Designing a Minibinder for a Bacteroides Sensor Histidine Kinase

The target was a HAMP domain-containing sensor histidine kinase from Bacteroides sp., possibly represented here by a single domain.

Target sequence: VHRGLDIIRTQGERLMEFTESFRHLSYLPPPDKRLFSLSGLLENLYELLQGDMQVRAISFSIRSAPSSIFLLGDENQFSQVLLNLLKNAMQALEGRAQGSIRVSLQQTTDRILIEIANNGPAILPEMQEKIFVPFFTTKTEGSGIGLSLCRQILRLHKGHLFVKESSSEQTVFCIELPLEEYGSEERANVP

Starting minibinder, 65 residues: MRRRIRYEGAEDATAEDVRLYSPRTRRLILRYFRDNRPGFFPGEESLLRALREVTPEEFERLLAQ

Here is the predicted structure of the unmutated complex.
């Protein structure tokens, strides 16, 4: 009886998490776009996650070119995207002896690329699009909404999220954003 | 004691990197540095130097206080 009640309570908590995630997906507000430091955001997120990474023996590093990149976007929504992707990477490394997460920030002529790589097991090719379907999860700690929400947030910022590579050596999730969402229009329409 | 992020590599910002931003975005970055102390992120000094090179009059107006 006591064990049955604990199981029911745990399932009820998971149902509430599921419902709340569904609300976020259904009612995502328009982004409040402001200038923010991408590097600063990542340092704040690492400060939140470093204890968990240490407990799981996960090494973390950043490469950046250039070393300071600014974005026009909703910092809170971007924080949710990056947190979800980092947590997914950590979950993919569960049980791995020398897990690593590597973040690459790159500014090109017209785009910003954010790559989050982990050296966990490869994602089967047939699953690489299914992981973005709402409510799809093979993980014990996820509601199955995180990656679909990330895609929606990025779409509102004119960006894309995709699996760039998944092999026995690494899996790389890539965020691709325009450097300036309306850059050519703003340059042509200078007051 | 918290561990700091390991940077595998960080390239200095250049004038070419700064020129890819619109003039409006350059002003927003300068205002960010006016309102926040520079130097708590890697490469902020190189970005400030590049901004001074690319838009010296706005740099002096917003940051030379």
């Amino acid at each position: 009886v006591h064990r049955g009640l604990d199981i029911i309570r745990t399932q009820g908590e998971r149902l509430m998490e599921f419902t709340e995630s569904f609300r976020h997906l259904s009612y995502l507000p328009p982004p409040d776009k402001r200038l923010f430091s991408l590097s600063g955001l990542l340092e704040n997120l690492y400060e939140l996650l470093q204890g968990d990474m240490q407990v799981r023996a996960i090494s973390f590093s950043i490469r950046s070119a250039p070393s300071s990149i600014f974005l026009l976007g909703d910092e809170n929504q971007f924080s949710q995207v990056l947190l979800n992707l980092l947590k997914n990477a950590m979950q993919a490394l569960e049980g791995r002896a020398q897990g690593s997460i590597r973040v690459s920030l790159q500014q090109t002529t017209d785009r910003i690329l954010i790559e989050i790589a982990n050296n966990g097991p490869a994602i089967l090719p047939e699953m690489q699009e299914k992981i973005f379907v709402p409510f799809f999860t093979t993980k014990t700690e996820g509601s199955g909404i995180g990656l679909s929400l990330c895609r929606q947030i990025l779409r509102l910022h004119k960006g894309h999220l995709f699996v760039k590579e998944s092999s026995s050596e690494q899996t790389v999730f890539c965020i691709e954003l325009p450097l300036e969402e309306y850059g050519s229009e703003e340059r042509a329409n200078v007051p | 004691m918290r561990r700091r992020i390991r940077y595998e590599g960080a390239e200095d910002a250049t004038a070419e990197d700064v020129r890819l931003y619109s003039p409006r975005t350059r002003r927003l970055i300068l205002r960010y540095f006016r309102d926040n102390r520079p130097g708590f992120f890697p490469g902020e000094e190189s970005l400030l130097r590049a901004l001074r090179e690319v838009t010296p009059e706005e740099f002096e107006r917003l940051l030379a206080q």

The site on the target included a helix bearing Glu43, Tyr46 and Glu47, a strand from Phe60 to Ala65, and the loop through Pro66 and Ser67. Beyond these lay Leu35, Phe70, Gln107, Leu179 and Glu180. The binder began with a long loop along the strand and its second helix against target Leu35 and Phe70. All structures and binding changes here were computed by a model, not measured. Each variant was made from, and compared with, the best design so far, called the incumbent.

The first mutation, D12P, was expected to help binding and was carried forward. Binder Asp12, in the long loop, had only grazed target Pro66, and the proline grazed Ser67 as well. So small a change in contact explains little, but proline restricts the backbone and may have steadied the loop.

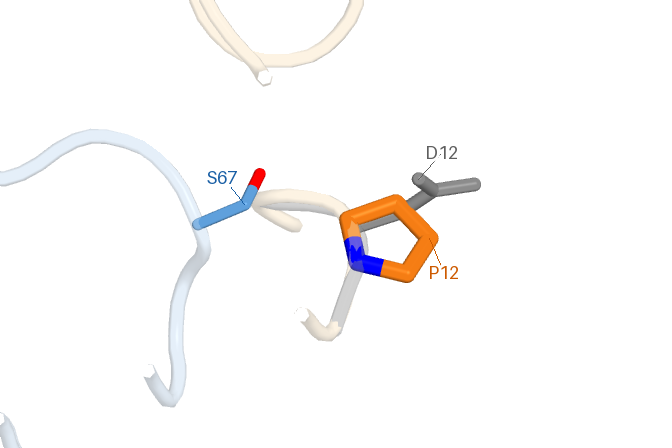
D12P beside target Ser67, with the old side chain gray, the new one orange and the target blue. The close-ups each come from a single predicted structure, whose polar contacts are dashed; the text counts only contacts that most of the models share.

Together, L20E, S22I and P42A were expected to hurt badly. Binder Leu20, in the first helix, had rested on target Thr109, Ser22 had hydrogen-bonded to target Glu180, and Pro42 had made only glancing contact. The variant could not be placed reliably. Isoleucine lacks serine's hydroxyl, and a new glutamate might be repelled by the acidic surface nearby, but neither explanation was tested alone.

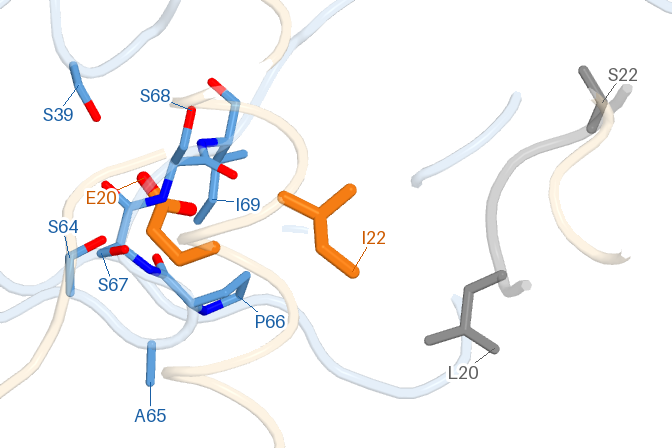
L20E and S22I overlaid on the incumbent's pose, with target Ser39 and Ser64 to Ile69.

E11P was expected to make no real difference, so the incumbent stayed. Binder Glu11 had formed backbone hydrogen bonds with target Ser64 and Ser67. Proline, which has no amide hydrogen, lost the first but kept the second, along with packing on target Ala65. Added rigidity may have offset the loss.

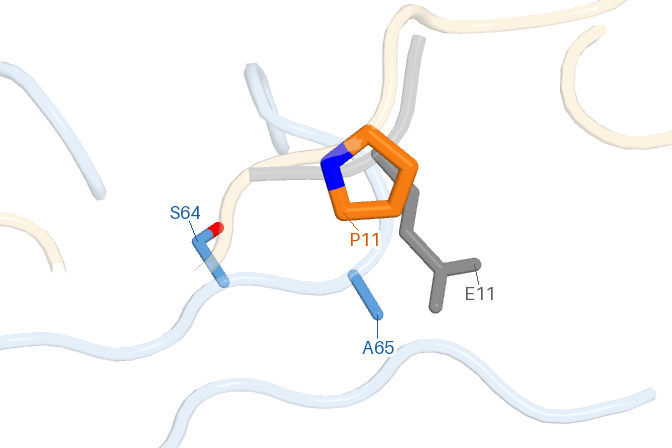
E11P near target Ser64 and Ala65.

The combination of R6A, I29Y and F41Y was expected to hurt severely. Binder Arg6 had paired its backbone with target Ile62, Ile29 had packed against target Leu35 and Phe70, and Phe41 had covered target Gly40 and Glu43. No trustworthy pose emerged. Tyrosine may have been too bulky at position 29, though the other mutations could equally have been responsible.

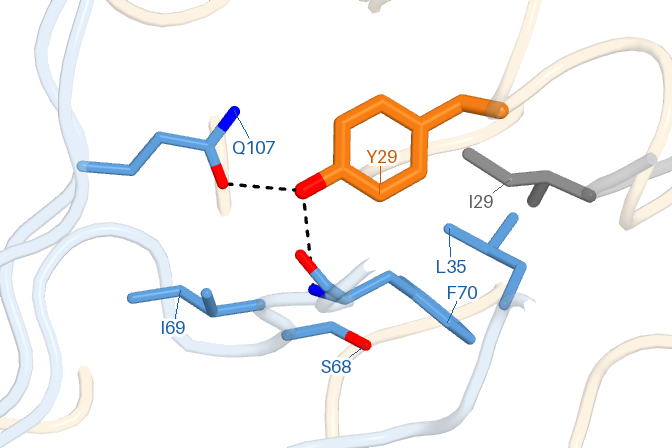
I29Y with target Leu35, Phe70 and neighboring residues.

With I5V, R6P and L47V, the variant was expected to help, and it became the incumbent. Binder Val5 kept isoleucine's packing on target Glu43, Tyr46 and Ile62 but gave up Phe60. Pro6 preserved the backbone bond to target Ile62 and added packing on Tyr46 and Phe60. Val47, in the third helix, met target Ser68 and Phe70 as leucine had. A proline ring against two aromatic residues was a plausible source of the gain, although it was not isolated.

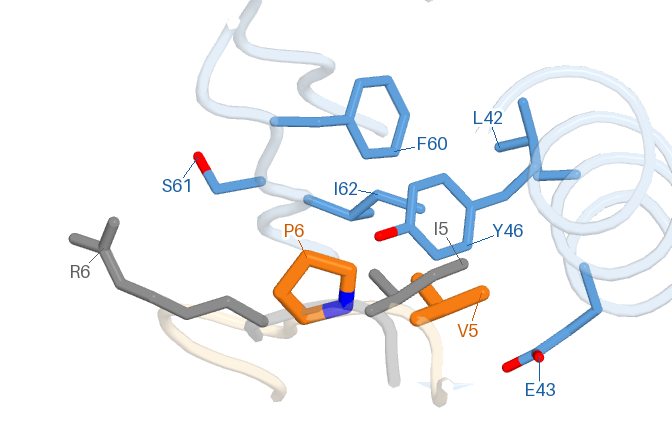
I5V and R6P with target Glu43, Tyr46, Phe60 and Ile62.

I29L, F33H and F41N were expected to hurt and were dropped. In the second helix, binder Leu29 and His33 still touched target Phe70, whereas the loop residue Asn41 lost phenylalanine's contacts with target Gly40 and Glu43. Binder Tyr21 and Leu28 also slipped off target Phe70 and Leu35, respectively. Despite new contacts elsewhere, the hydrophobic packing seemed to have loosened.

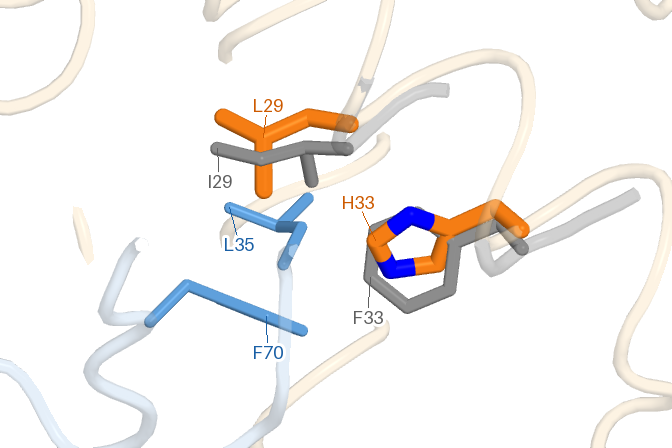
I29L and F33H beside target Leu35 and Phe70.

Next came A10E, L20A and F41E, which together were expected to help and formed the new incumbent. Binder Glu10 added target Ser64 to alanine's contact with Ser67, while Ala20 traded leucine's packing on target Thr109 for light touches around it. Glu41 stayed on target Gly40 but brought a like charge near Glu43, normally a liability. Meanwhile, binder Arg3 gained a salt bridge to target Glu43 and a hydrogen bond to the Ser67 backbone, which may have outweighed that repulsion.

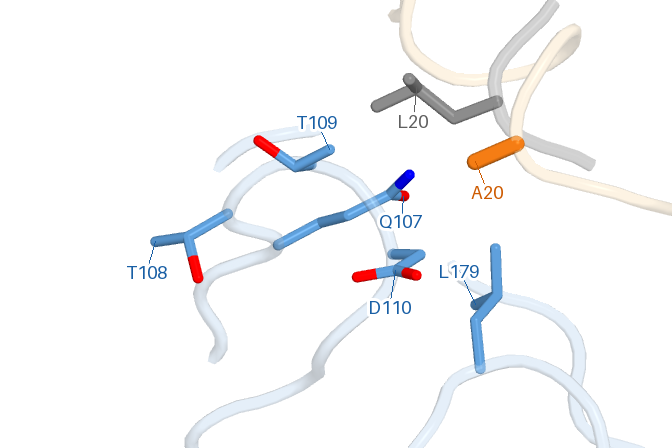
L20A near target Gln107, Thr109, Asp110 and Leu179.

A variant carrying E11P, T25M and E44H was expected to hurt greatly. Binder Pro11 again lacked the bond to target Ser64. Met25, in the second helix, reached target Leu35 but lost threonine's hydrogen bond to Glu180 and its packing on Leu72. His44, in the third, gave up glutamate's hydrogen bond to target Ser37 and its packing on Phe70. Binder Arg3 lost both bonds too. Since E11P alone had been neutral in an earlier incumbent, the other mutations were likelier causes.

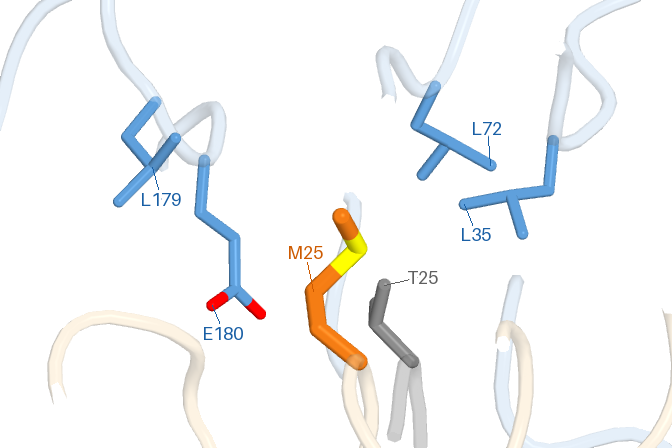
T25M with target Leu35, Leu72, Leu179 and Glu180.

On its own, L30A was expected to hurt. Neither leucine nor alanine at this second-helix position touched the target consistently, yet binder Arg3 lost its two bonds and Glu41 left target Gly40. The leucine probably supported the binder's own fold, holding distant contacts in place.

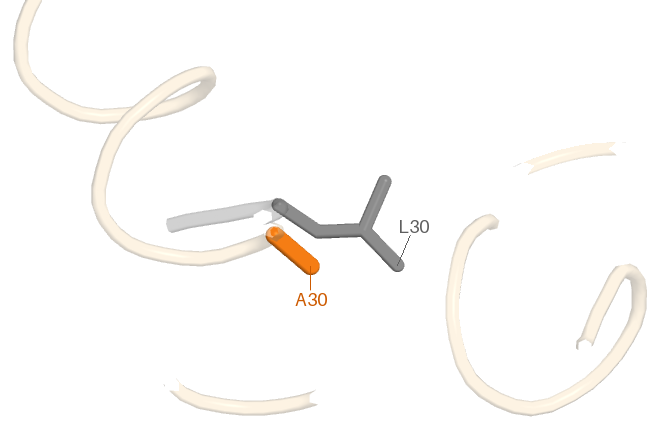
L30A, with no target residue close enough to be drawn.

R4F, E8N and G43L were expected to hurt considerably. Binder Arg4 had formed salt bridges with target Glu43 and Glu47, but phenylalanine merely brushed Tyr46. Asn8 kept the backbone bond to target Ile62 while losing glutamate's hydrogen bond and packing at Ser61. Binder Leu43 retained glycine's backbone bond to target Ser67. With Arg3 also disengaged, lost charge pairing was a reasonable explanation.

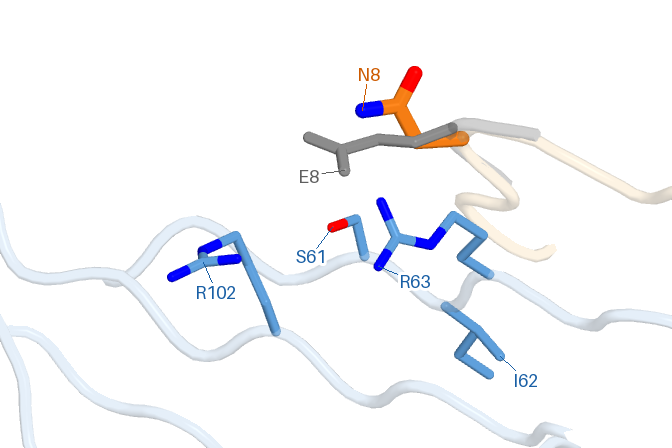
E8N near target Ser61, Ile62, Arg63 and Arg102.

Combining D17L, A20W and V47L was expected to hurt badly, too. Binder Asp17, in the first helix, had packed on target Pro66 and bonded through its backbone to Gln107, and Ala20 had lightly touched the region around target Thr109. The new arrangement was too uncertain to read. Leucine had already served at binder position 47, so suspicion fell on the large tryptophan or the missing aspartate.

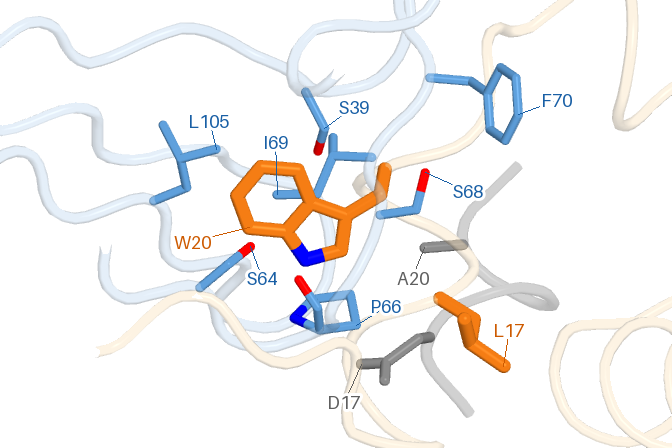
A20W and D17L overlaid on the incumbent's pose, with target Ser64, Pro66 and Phe70.

For A20Y, Y21Q and T25Y, the set was expected to hurt sharply. Binder Tyr21 had hydrogen-bonded to the backbone of target Phe70 and packed on Phe70 and Leu179, while Thr25 had bonded to target Glu180. The model found no dependable placement. Removing one ring and adding two at formerly small positions may have spoiled the fit.

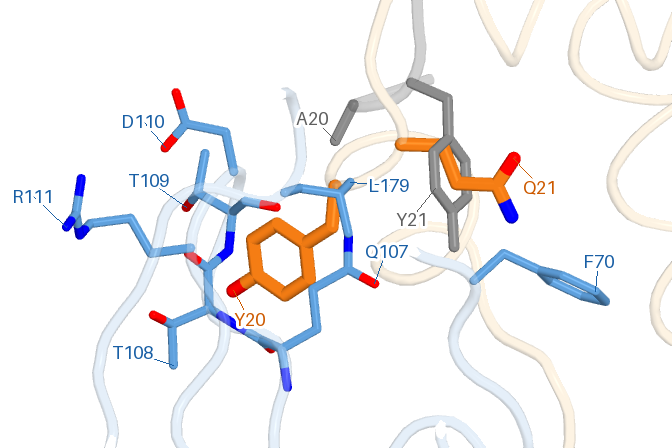
A20Y and Y21Q overlaid on the incumbent's pose, with target Phe70, Thr109 and Leu179.

R4Y, G9A and A13V, all in the long loop, were expected to hurt a great deal. Like phenylalanine before it, binder Tyr4 lost the salt bridges and only skimmed target Tyr46. Ala9 added contacts with target Ile62 and Arg63, and Val13 with target Ser68, but the binder shifted and its Arg3 let go. The additions apparently could not repay those losses.

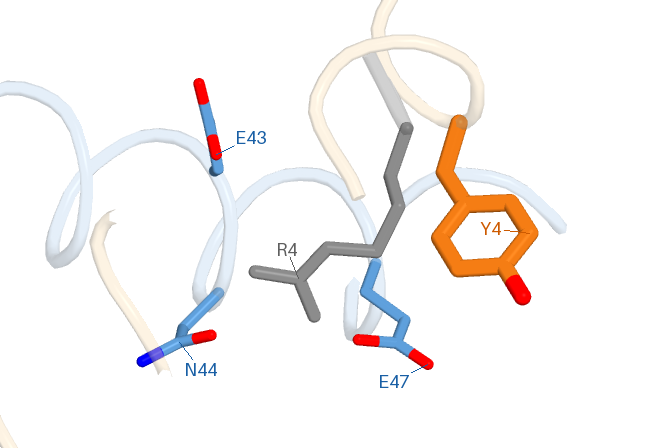
R4Y near target Glu43, Asn44 and Glu47.

The mutations E10Q, Y21G and Y32M were expected to hurt heavily. Binder Glu10 had lain against target Ser64 and Ser67, and both tyrosines against target Phe70. No credible complex was obtained. Stripping two rings from that hydrophobic patch was a possible cause.

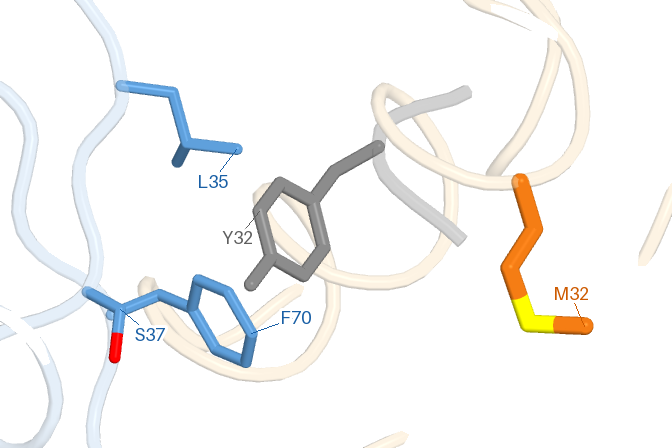
Y32M overlaid on the incumbent's pose, with target Leu35, Ser37 and Phe70.

At the same positions, E10R, Y21F and Y32F were also expected to hurt severely. The pose remained unresolved although both rings were kept. Phenylalanine lacks the hydroxyl with which binder Tyr21 had presumably bonded to target Phe70, but the charge reversal at position 10 could also have mattered.

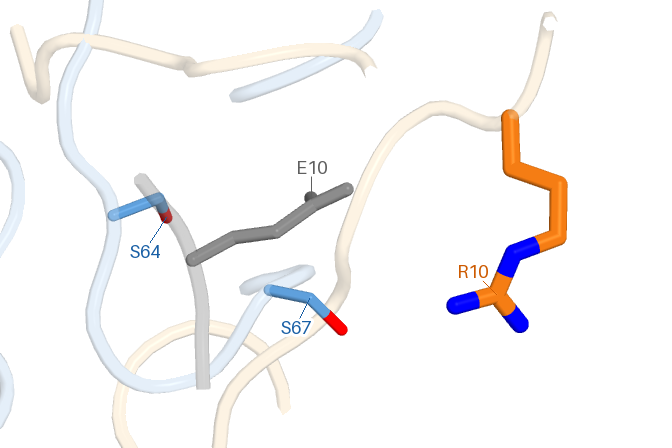
E10R overlaid on the incumbent's pose, with target Ser64 and Ser67.

V5E, P12S and A20V together were expected to hurt greatly. Binder Val5 had nestled among target Glu43, Tyr46, Phe60 and Ile62, whereas Pro12 and Ala20 had touched only lightly. New contacts could not be assigned with confidence. A carboxylate would likely suit that oily, acid-bordered patch poorly, and serine undid the earlier helpful proline.

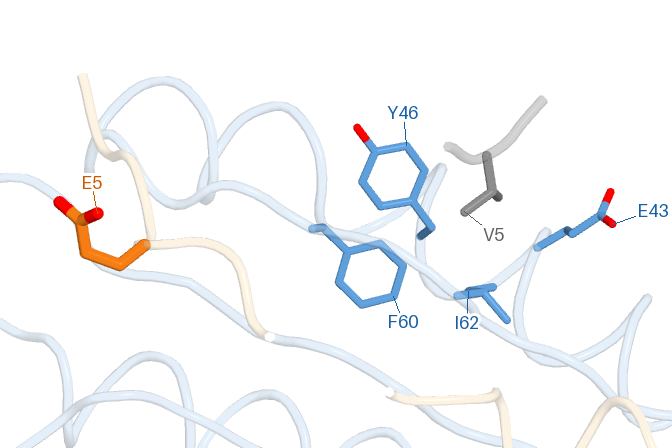
V5E overlaid on the incumbent's pose, with target Glu43, Tyr46, Phe60 and Ile62.

Y7A, E11Y and Y21W were expected to hurt badly. Binder Tyr7 had packed on target Ile62, Glu11 had followed the target backbone at Ser64 and Ser67, and Tyr21 had bonded to target Phe70. The model could not settle on a pose. Lost packing, added bulk or the missing hydroxyl might each have contributed.

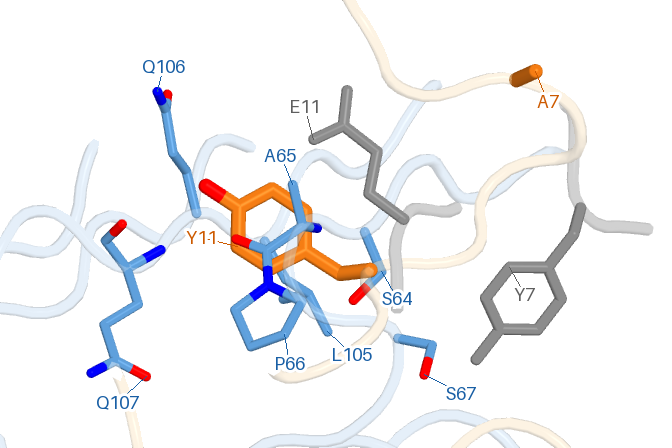
E11Y and Y7A overlaid on the incumbent's pose, with target Ser64 to Ser67 and Gln107.

The best design overall carried I5V, R6P, A10E, D12P, L20A, F41E and L47V. It was predicted to bind far better than the start, with a confidently modelled interface.

Final sequence: MRRRVPYEGEEPATAEDVRAYSPRTRRLILRYFRDNRPGFEPGEESVLRALREVTPEEFERLLAQ

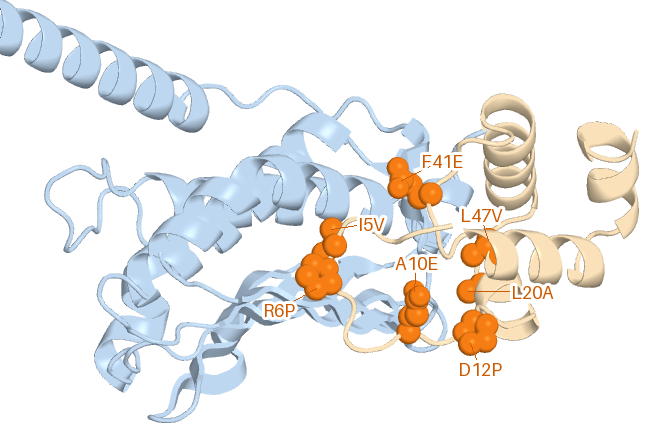
The final complex, with the target pale blue, the binder pale orange and mutated side chains as orange spheres.

The predictions favored a binder loop that paired its backbone with target Ile62, Ser64 and Ser67, with proline at binder position 12. Binder Arg3 and Arg4 supplied positive charge for the acidic target helix, and compact, nonpolar Val5 and Pro6 covered target Tyr46 and Phe60. Target Phe70 was best surrounded by the aromatic binder residues Tyr21, Tyr32 and Phe33 and the aliphatic Ile29 and Val47. Hydrogen bonds from binder Glu8, Thr25 and Glu44 to target Ser61, Glu180 and Ser37, respectively, completed the interface.

The predictions disfavored trimming binder Leu30, even though it lay off the interface. They also argued against replacing binder Arg4 or Tyr21, putting a charge at position 5, or enlarging Ala20 or Thr25, though these cautions rested on combined mutations and were less certain.